Designing a minibinder against a Plakobranchidae fatty acid-binding protein

The chemical problem at this site is to cover small and nonpolar groups in the target's loops while accommodating the amides, acids and bases around them. Burying nonpolar surface generally favors association, whereas a polar group that gives up its water needs a partner in return. The target is a fatty acid-binding protein from Plakobranchidae, and the binder is a helical miniprotein of 80 residues. All structures and binding effects described here come from computation, not from measurement.

Target sequence: MDSSFIGSWKLDPSKNVGMEAFGKAMGLPPDQVENYNKLSYVVTMTQDGEKFTVSVDFAGAMPNRSYTMKLGETIDYNSAAGVTAKLTVTMDNGKVLETYENEEKKTKWTVQRSVAGNEMTAVTKLGDATLTQVLIKV

Starting binder: MSEEQKEELREGFKELKEAIKELLELVGKDNENVRLMMNMVKGYSRRLFEDGVDFSFKMLNNFVSDVLEFVKKELEKLKQ

This is the structural model for those sequences.
């Protein structure tokens, strides 16, 4: 993993773009979309040899999550929202690409992450819906 | 989802909501993070039981179990 991604990054919910359209694509009613649009967390990325760990701290709003994997390795993913999927993480031209496939094979979505200075931009794509989120290095 | 599975989840959601209410009493009813947790839990409960959304039992059972375990651990810490 590129060293620019190592560290802790706090989601700034005020910079979310496209949550309503993305939530509709996920089948979420407006009040749940509003709940997810308010959610903040700290993502910590660390690396030990070929393995990297992504830890998510929800500050008490949800149970914390942690994932350890190698680039190109497919793992089982269980989100705080109870969503299960197969997850594979790769690097693409200095950007992180997360590819998720729901185990029921109904949906596939991606998250692409890029770093510029102290900002990480995360772009989630599901079908035609796009969610953009910004995390600030802490 | 079978009716037996729905009834199991109904009991799980009831227990979870009661545990979160107890947590709010101990940390303060205006705690924004715990209120957000309750709102998310209520949202899933309403979608299953009032709106008739056909959820995966595995997904909701994982969600209820994980959040309930988390809340119970926080309650035990606060009562020590």
């Amino acid at each position: 993993m590129d060293s620019s991604f190592i560290g802790s990054w706090k989601l700034d919910p005020s910079k979310n773009v496209g949550m309503e359209a993305f939530g509709k694509a996920m089948g979420l009613p407006p009040d749940q979309v509003e709940n997810y649009n308010k959610l903040s967390y700290v993502v910590t990325m660390t690396q030990d040899g070929e393995k990297f760990t992504v830890s998510v701290d929800f500050a008490g709003a949800m149970p914390n999550r942690s994932y350890t994997m190698k680039l190109g390795e497919t793992i089982d993913y269980n989100s705080a929202a109870g969503v299960t999927a197969k997850l594979t993480v790769t690097m693409d031209n200095g950007k992180v690409l997360e590819t998720y496939e729901n185990e029921e094979k109904k949906t596939k979505w991606t998250v692409q992450r890029s770093v510029a200075g102290n900002e990480m931009t995360a772009v989630t794509k599901l079908g035609d819906a796009t969610l953009t989120q910004v995390l600030i290095k802490v | 989802m079978s009716e037996e599975q729905k009834e199991e989840l109904r009991e799980g959601f009831k227990e979870l909501k009661e545990a979160i209410k107890e947590l709010l009493e101990l940390v303060g009813k205006d705690n924004e993070n715990v209120r957000l947790m309750m709102n998310m839990v209520k949202g899933y409960s309403r979608r299953l039981f009032e709106d008739g959304v056909d959820f995966s039992f595995k997904m909701l059972n994982n969600f209820v179990s994980d959040v309930l375990e988390f809340v119970k651990k926080e309650l035990e810490k606060l009562k020590q």

The starting binder uses helix 2 to face the target's helical stretch from D31 to Y36 and the loops nearby. Helix 3 lies across the target's G60 to R65 segment and its A81 and G82. Each candidate is made from the current lead and compared with it, and every mutation is in the binder.

1. M40I has a large positive predicted effect. In helix 2, the methionine makes a backbone hydrogen bond to target Q32 and rests against target N35, Y36 and M62. Isoleucine keeps all of this except the M62 contact. Elsewhere, binder L36 reaches target K38, binder Y44 settles against target Y36, and binder N62 gains a hydrogen bond to the backbone of target G82. A shorter, less flexible nonpolar side chain may let the surrounding interface seat more closely. This candidate becomes the current lead.

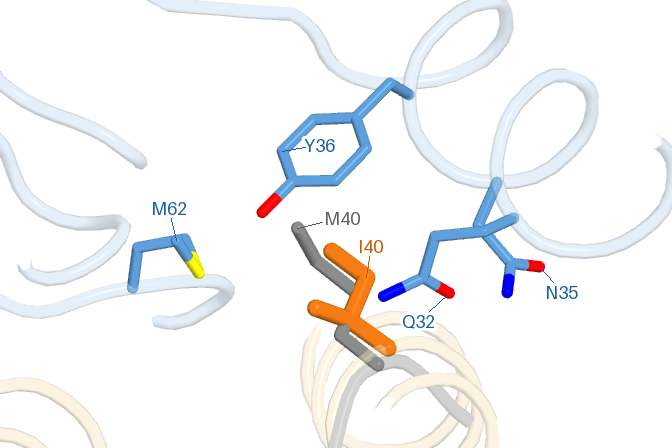
M40I beside target Q32, N35, Y36 and M62, with the old side chain gray, the new one orange and target residues blue. Dashes in these pictures mark polar contacts in a single prediction; some don't hold up in repeat predictions, and the text doesn't count them.

2. D51E ranks worse. Neither the aspartate nor the longer glutamate at this helix 2 position keeps in touch with the target, and the charge is unchanged. The contacts do not explain the loss, and D51 stays.

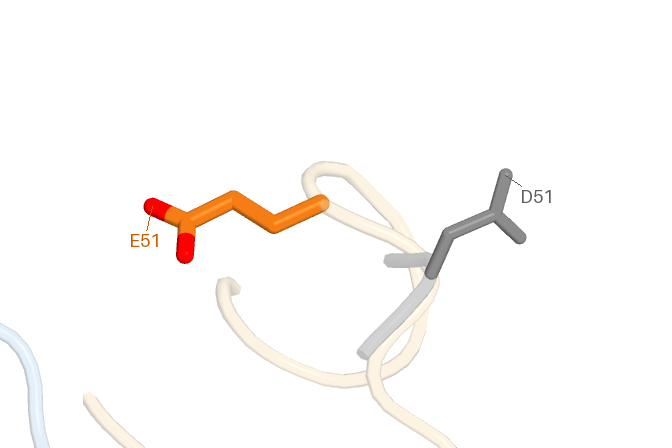
D51E, with the old binder laid onto the new pose and no target residue near enough to draw.

3. K73E comes out behind in the prediction. It reverses a charge on helix 3, where neither side chain has a lasting target contact. An effect on the binder's own electrostatics is possible, but the interface offers no explanation. The lysine is kept.

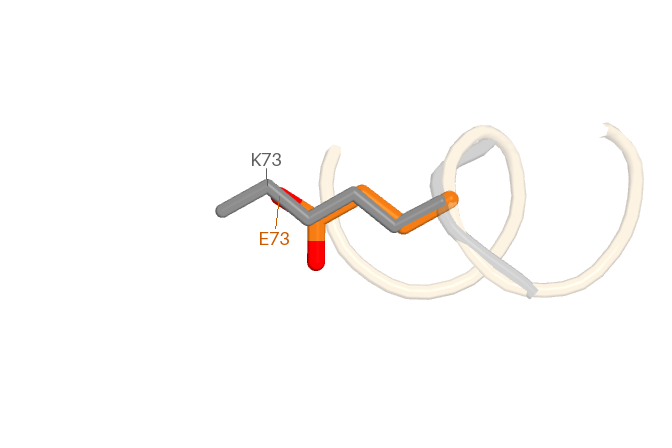
K73E, with no target residue close enough to show.

4. With K42L, predicted affinity is lower. This helix 2 position has no regular partner on the target before or after the mutation. Leucine may simply add nonpolar surface with nothing to cover, so the current lead retains K42.

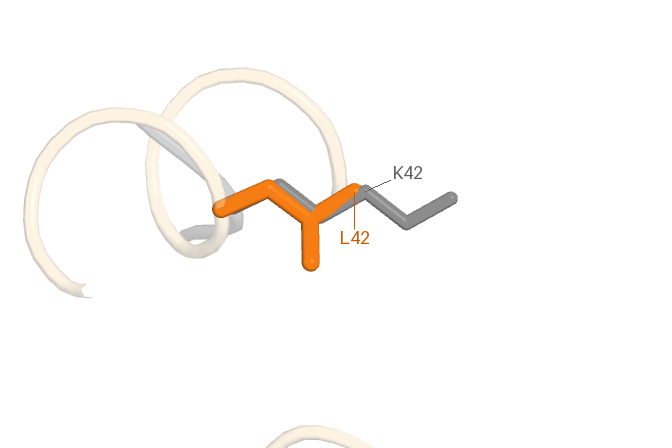
K42L, with no target residue in drawing range.

5. N39R is less likely to bind, by the model. Binder N39, in helix 2, hydrogen-bonds through the backbone to target N35. Arginine preserves that bond and adds another to N35, but it also brings a positive charge close to target K38. Repulsion may outweigh the added bond in this pose, and the mutation is dropped.

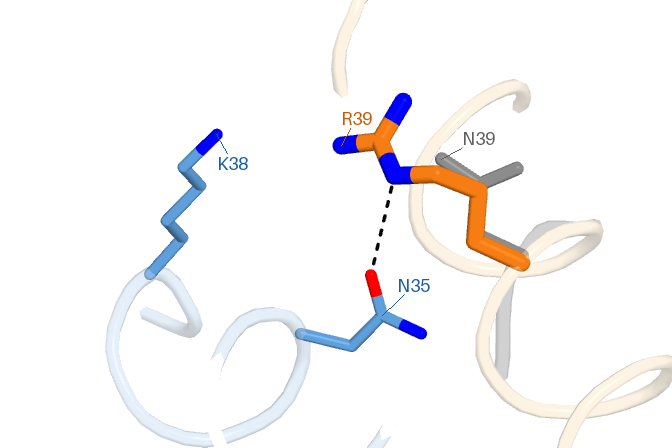
N39R with target N35 and K38.

6. R47A comes out ahead in the prediction. In the current lead, this helix 2 arginine lies against target P29 and forms a salt bridge with target D31. Alanine keeps the proline contact and gives up the bridge, while binder F70 loses touch with target M62. Lost contacts do not in themselves explain a gain. One possibility is that the bridge adds little, since binder R46 can also pair with D31, and a methyl group meets the proline without having to immobilize a long side chain. The current lead is now M40I/R47A.

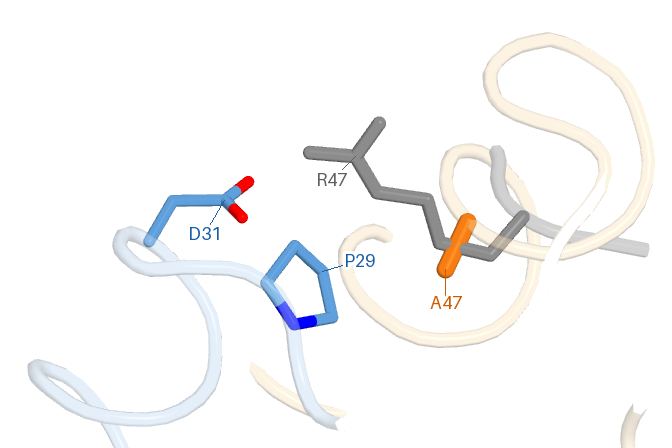
R47A with target P29 and D31.

7. K72R ranks about the same. The exchange conserves a positive charge on helix 3, and neither residue engages the target in a sustained way. K72 remains.

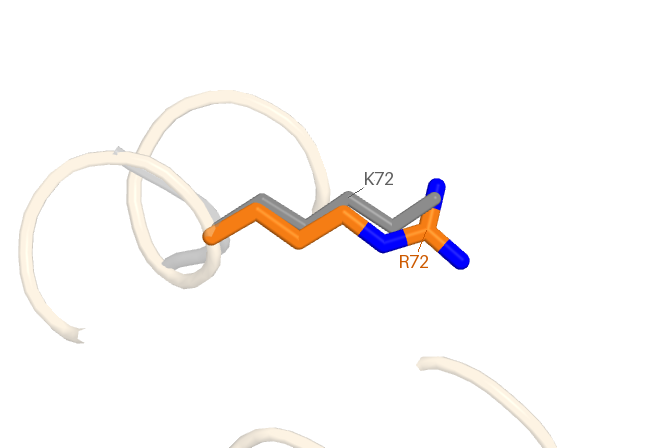
K72R, with no target residue near enough to appear.

8. K58I leaves predicted affinity essentially unchanged. The helix 3 lysine only grazes target G82, T84 and E104, and isoleucine is similarly marginal against G82 and E104. Binder F70 regains its contact with target M62, without evident benefit. The mutation is not carried forward.

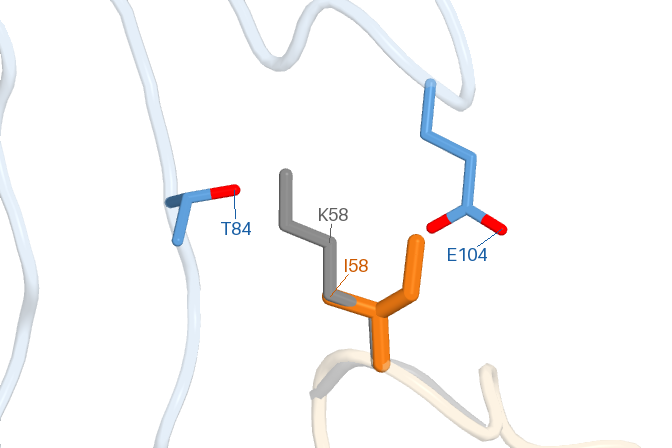
K58I with target T84 and E104.

9. D54E is neutral in the prediction. The aspartate, in the loop between helices 2 and 3, just brushes target K105. Glutamate offers more reach, yet forms no salt bridge and loses even that faint contact. The current lead keeps D54.

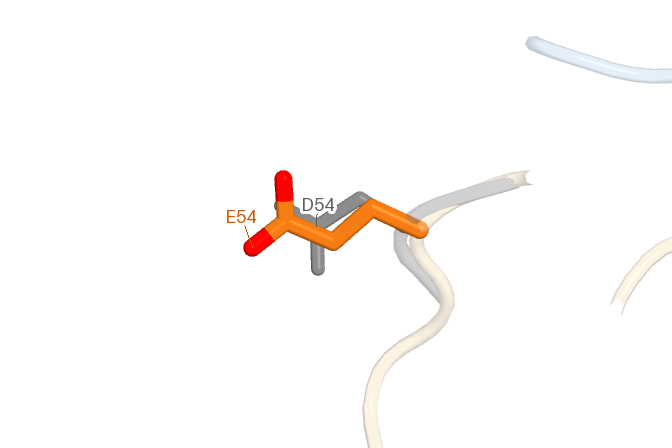
D54E, with no target residue close enough to draw.

10. D54N also comes out level with the current lead. Asparagine removes the negative charge and skims target K105 much as aspartate does. Together with D54E, this suggests that attraction to K105 contributes little here. The aspartate stays.

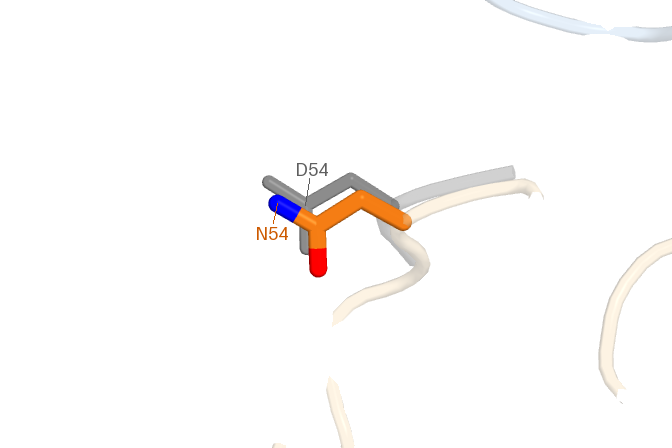
D54N, with no target residue within drawing distance.

11. The predicted effect of M37F is negative. Both side chains at this helix 2 position rest on target A61, but with phenylalanine present, binder F70 loses its contact with target G60. The rigid ring may crowd a loop that flexible methionine can accommodate, disturbing the neighboring fit. M37 is retained.

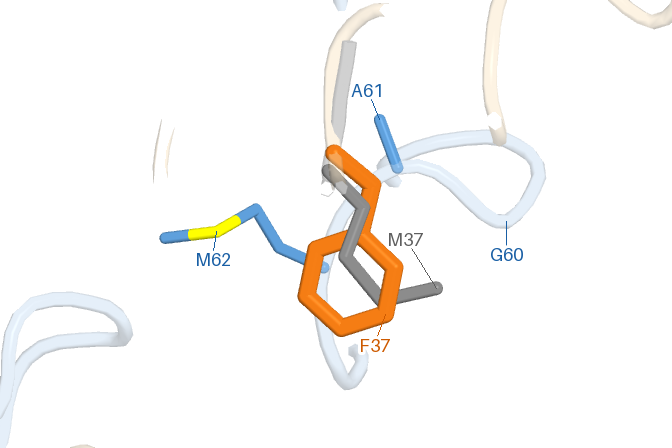
M37F with target G60, A61 and M62.

12. I40E ranks far worse. Glutamate still lies against target Y36 and gains a hydrogen bond to it, but the backbone bond to target Q32 and the contact with target N35 disappear. Binder L36 also comes away from target N35, K38 and L39. A carboxylate is costly to strip of water, and it probably cannot seat this part of helix 2 as either nonpolar residue does. The isoleucine stays.

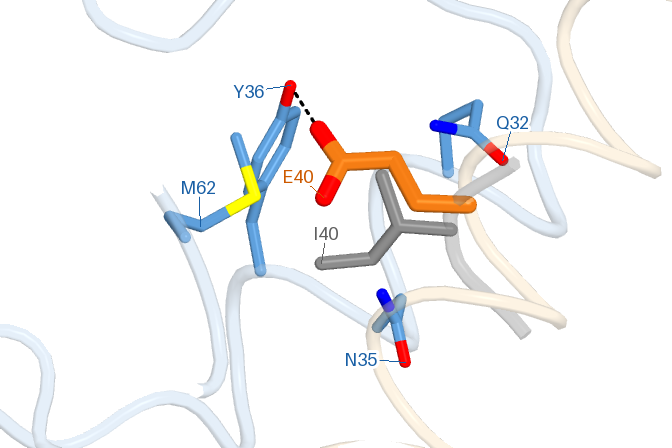
I40E with target Q32, N35, Y36 and M62.

13. K58M makes no appreciable difference to the prediction. Methionine replaces the lysine's glancing contacts with firmer packing against target E104. A nonpolar chain probably gains little from lying beside an acid at the rim of the site, and it is not adopted.

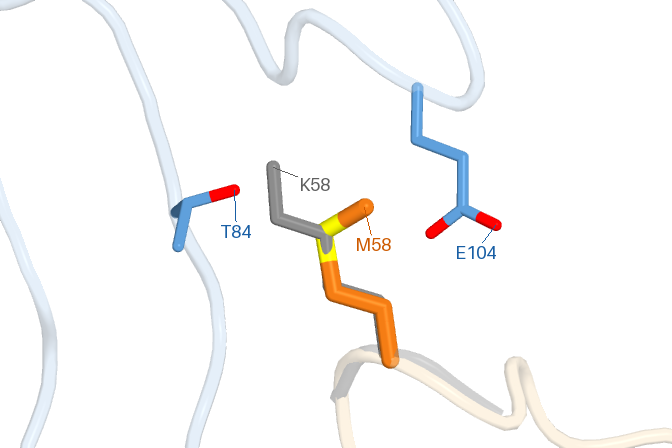
K58M with target T84 and E104.

14. N39R, now made on the lead containing R47A, ranks about the same. The backbone hydrogen bond to target N35 persists, and binder L36 loses contact with target K38. Neither the extra hydrogen bond nor the close approach of like charges seen in candidate 5 appears. The earlier penalty may therefore depend on the pose or the surrounding sequence, but arginine helps in neither setting, and N39 is kept.

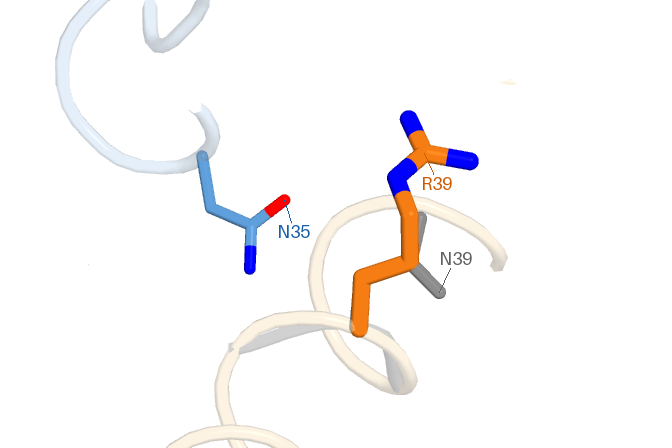
N39R with target N35.

15. K58H is about as likely to bind as the current lead, by the model. Like the lysine, histidine barely reaches target G82 and E104, and the light touch on target T84 is gone. Binder N62 loses its hydrogen bond to the backbone of target G82, which suggests that this bond is not decisive alone. The current lead is unchanged.

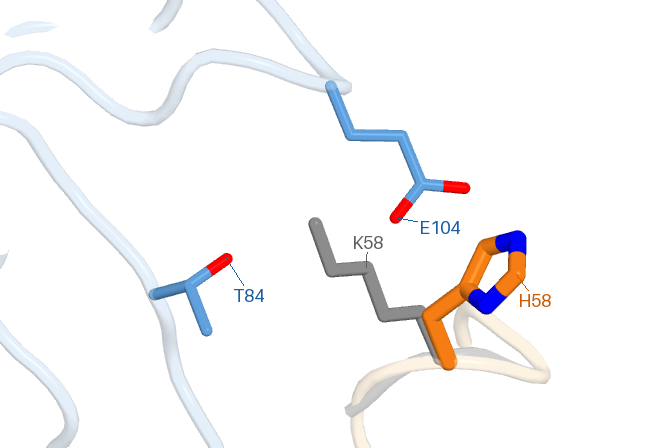
K58H with target T84 and E104.

16. K58E has no clear predicted effect. It trades the lysine's faint contacts for a negative charge near target E104, which would ordinarily be unfavorable. Since basic, acidic and nonpolar residues all fare alike, position 58 is probably exposed enough for water to screen its charge. K58 stays.

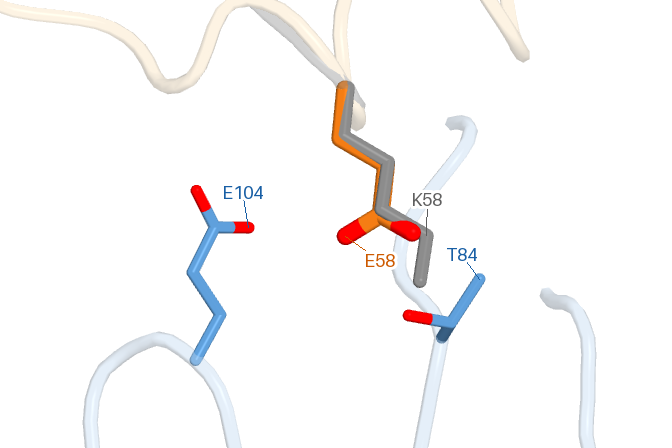
K58E with target T84 and E104.

17. G43E comes out even in the prediction. The helix 2 glycine makes only slight contact with target D31 and Q32. Glutamate presses against both and against target P29, placing its charge near that of D31. Binder F55 gains contact with P29 and binder F70 with target M62, but binder R46 loses its salt bridge to D31 and binder A47 leaves P29. These gains and losses may cancel, and the glycine remains.

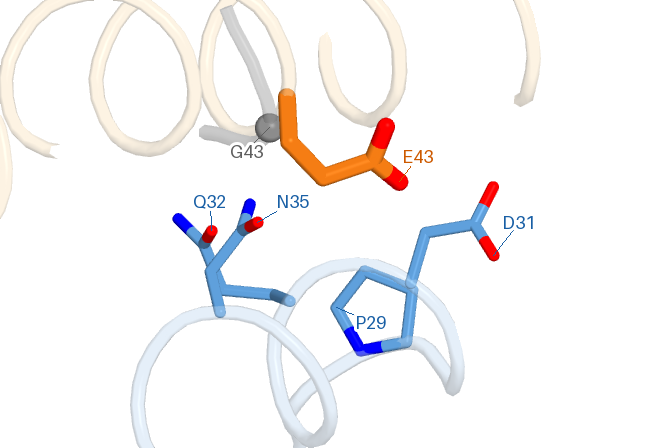
G43E with target P29, D31, Q32 and N35.

The best design overall is M40I/R47A. It ranks far better than the starting binder, and its interface is predicted with confidence.

Final binder: MSEEQKEELREGFKELKEAIKELLELVGKDNENVRLMMNIVKGYSRALFEDGVDFSFKMLNNFVSDVLEFVKKELEKLKQ

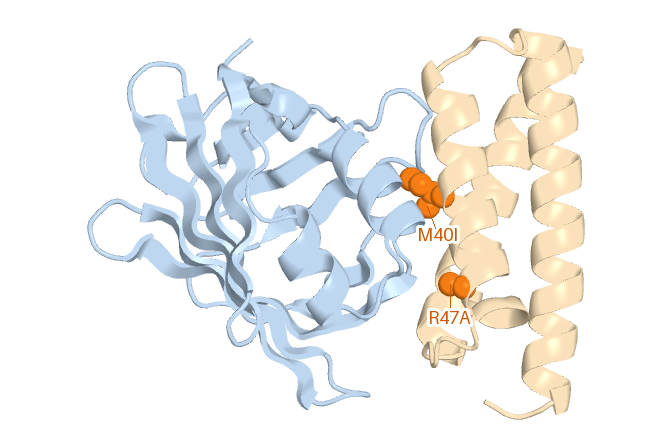
The whole final complex, with the target pale blue, the binder pale orange and the side chains that differ from the start as orange spheres.

The predictions favor a compact nonpolar side chain at binder position 40, against target N35 and Y36, with binder L36 and Y44 making contacts on either side. At position 47 they favor alanine over arginine beside target P29, leaving binder R46 to pair with target D31. At position 37, against target A61, they prefer flexible methionine to phenylalanine.

The rest of the modelled interface is not probed by mutation. On helix 3, nonpolar M59, F63, V67 and F70 cover target G60, M62, P63 and A81 to V83. Binder N33 and N62 hydrogen-bond to the backbone of target A59 and G82, respectively, while binder S56 bonds to target E104 and binder D66 pairs with target R65.

Above all, the predictions argue against an acid at position 40. They also disfavor the bulky ring at 37 and give no support to arginine at 39, near target K38. The substitutions tried at 43, 54, 58 and 72 bring no predicted gain, while the losses at 42, 51 and 73 show that residues without target contacts are not automatically free to change.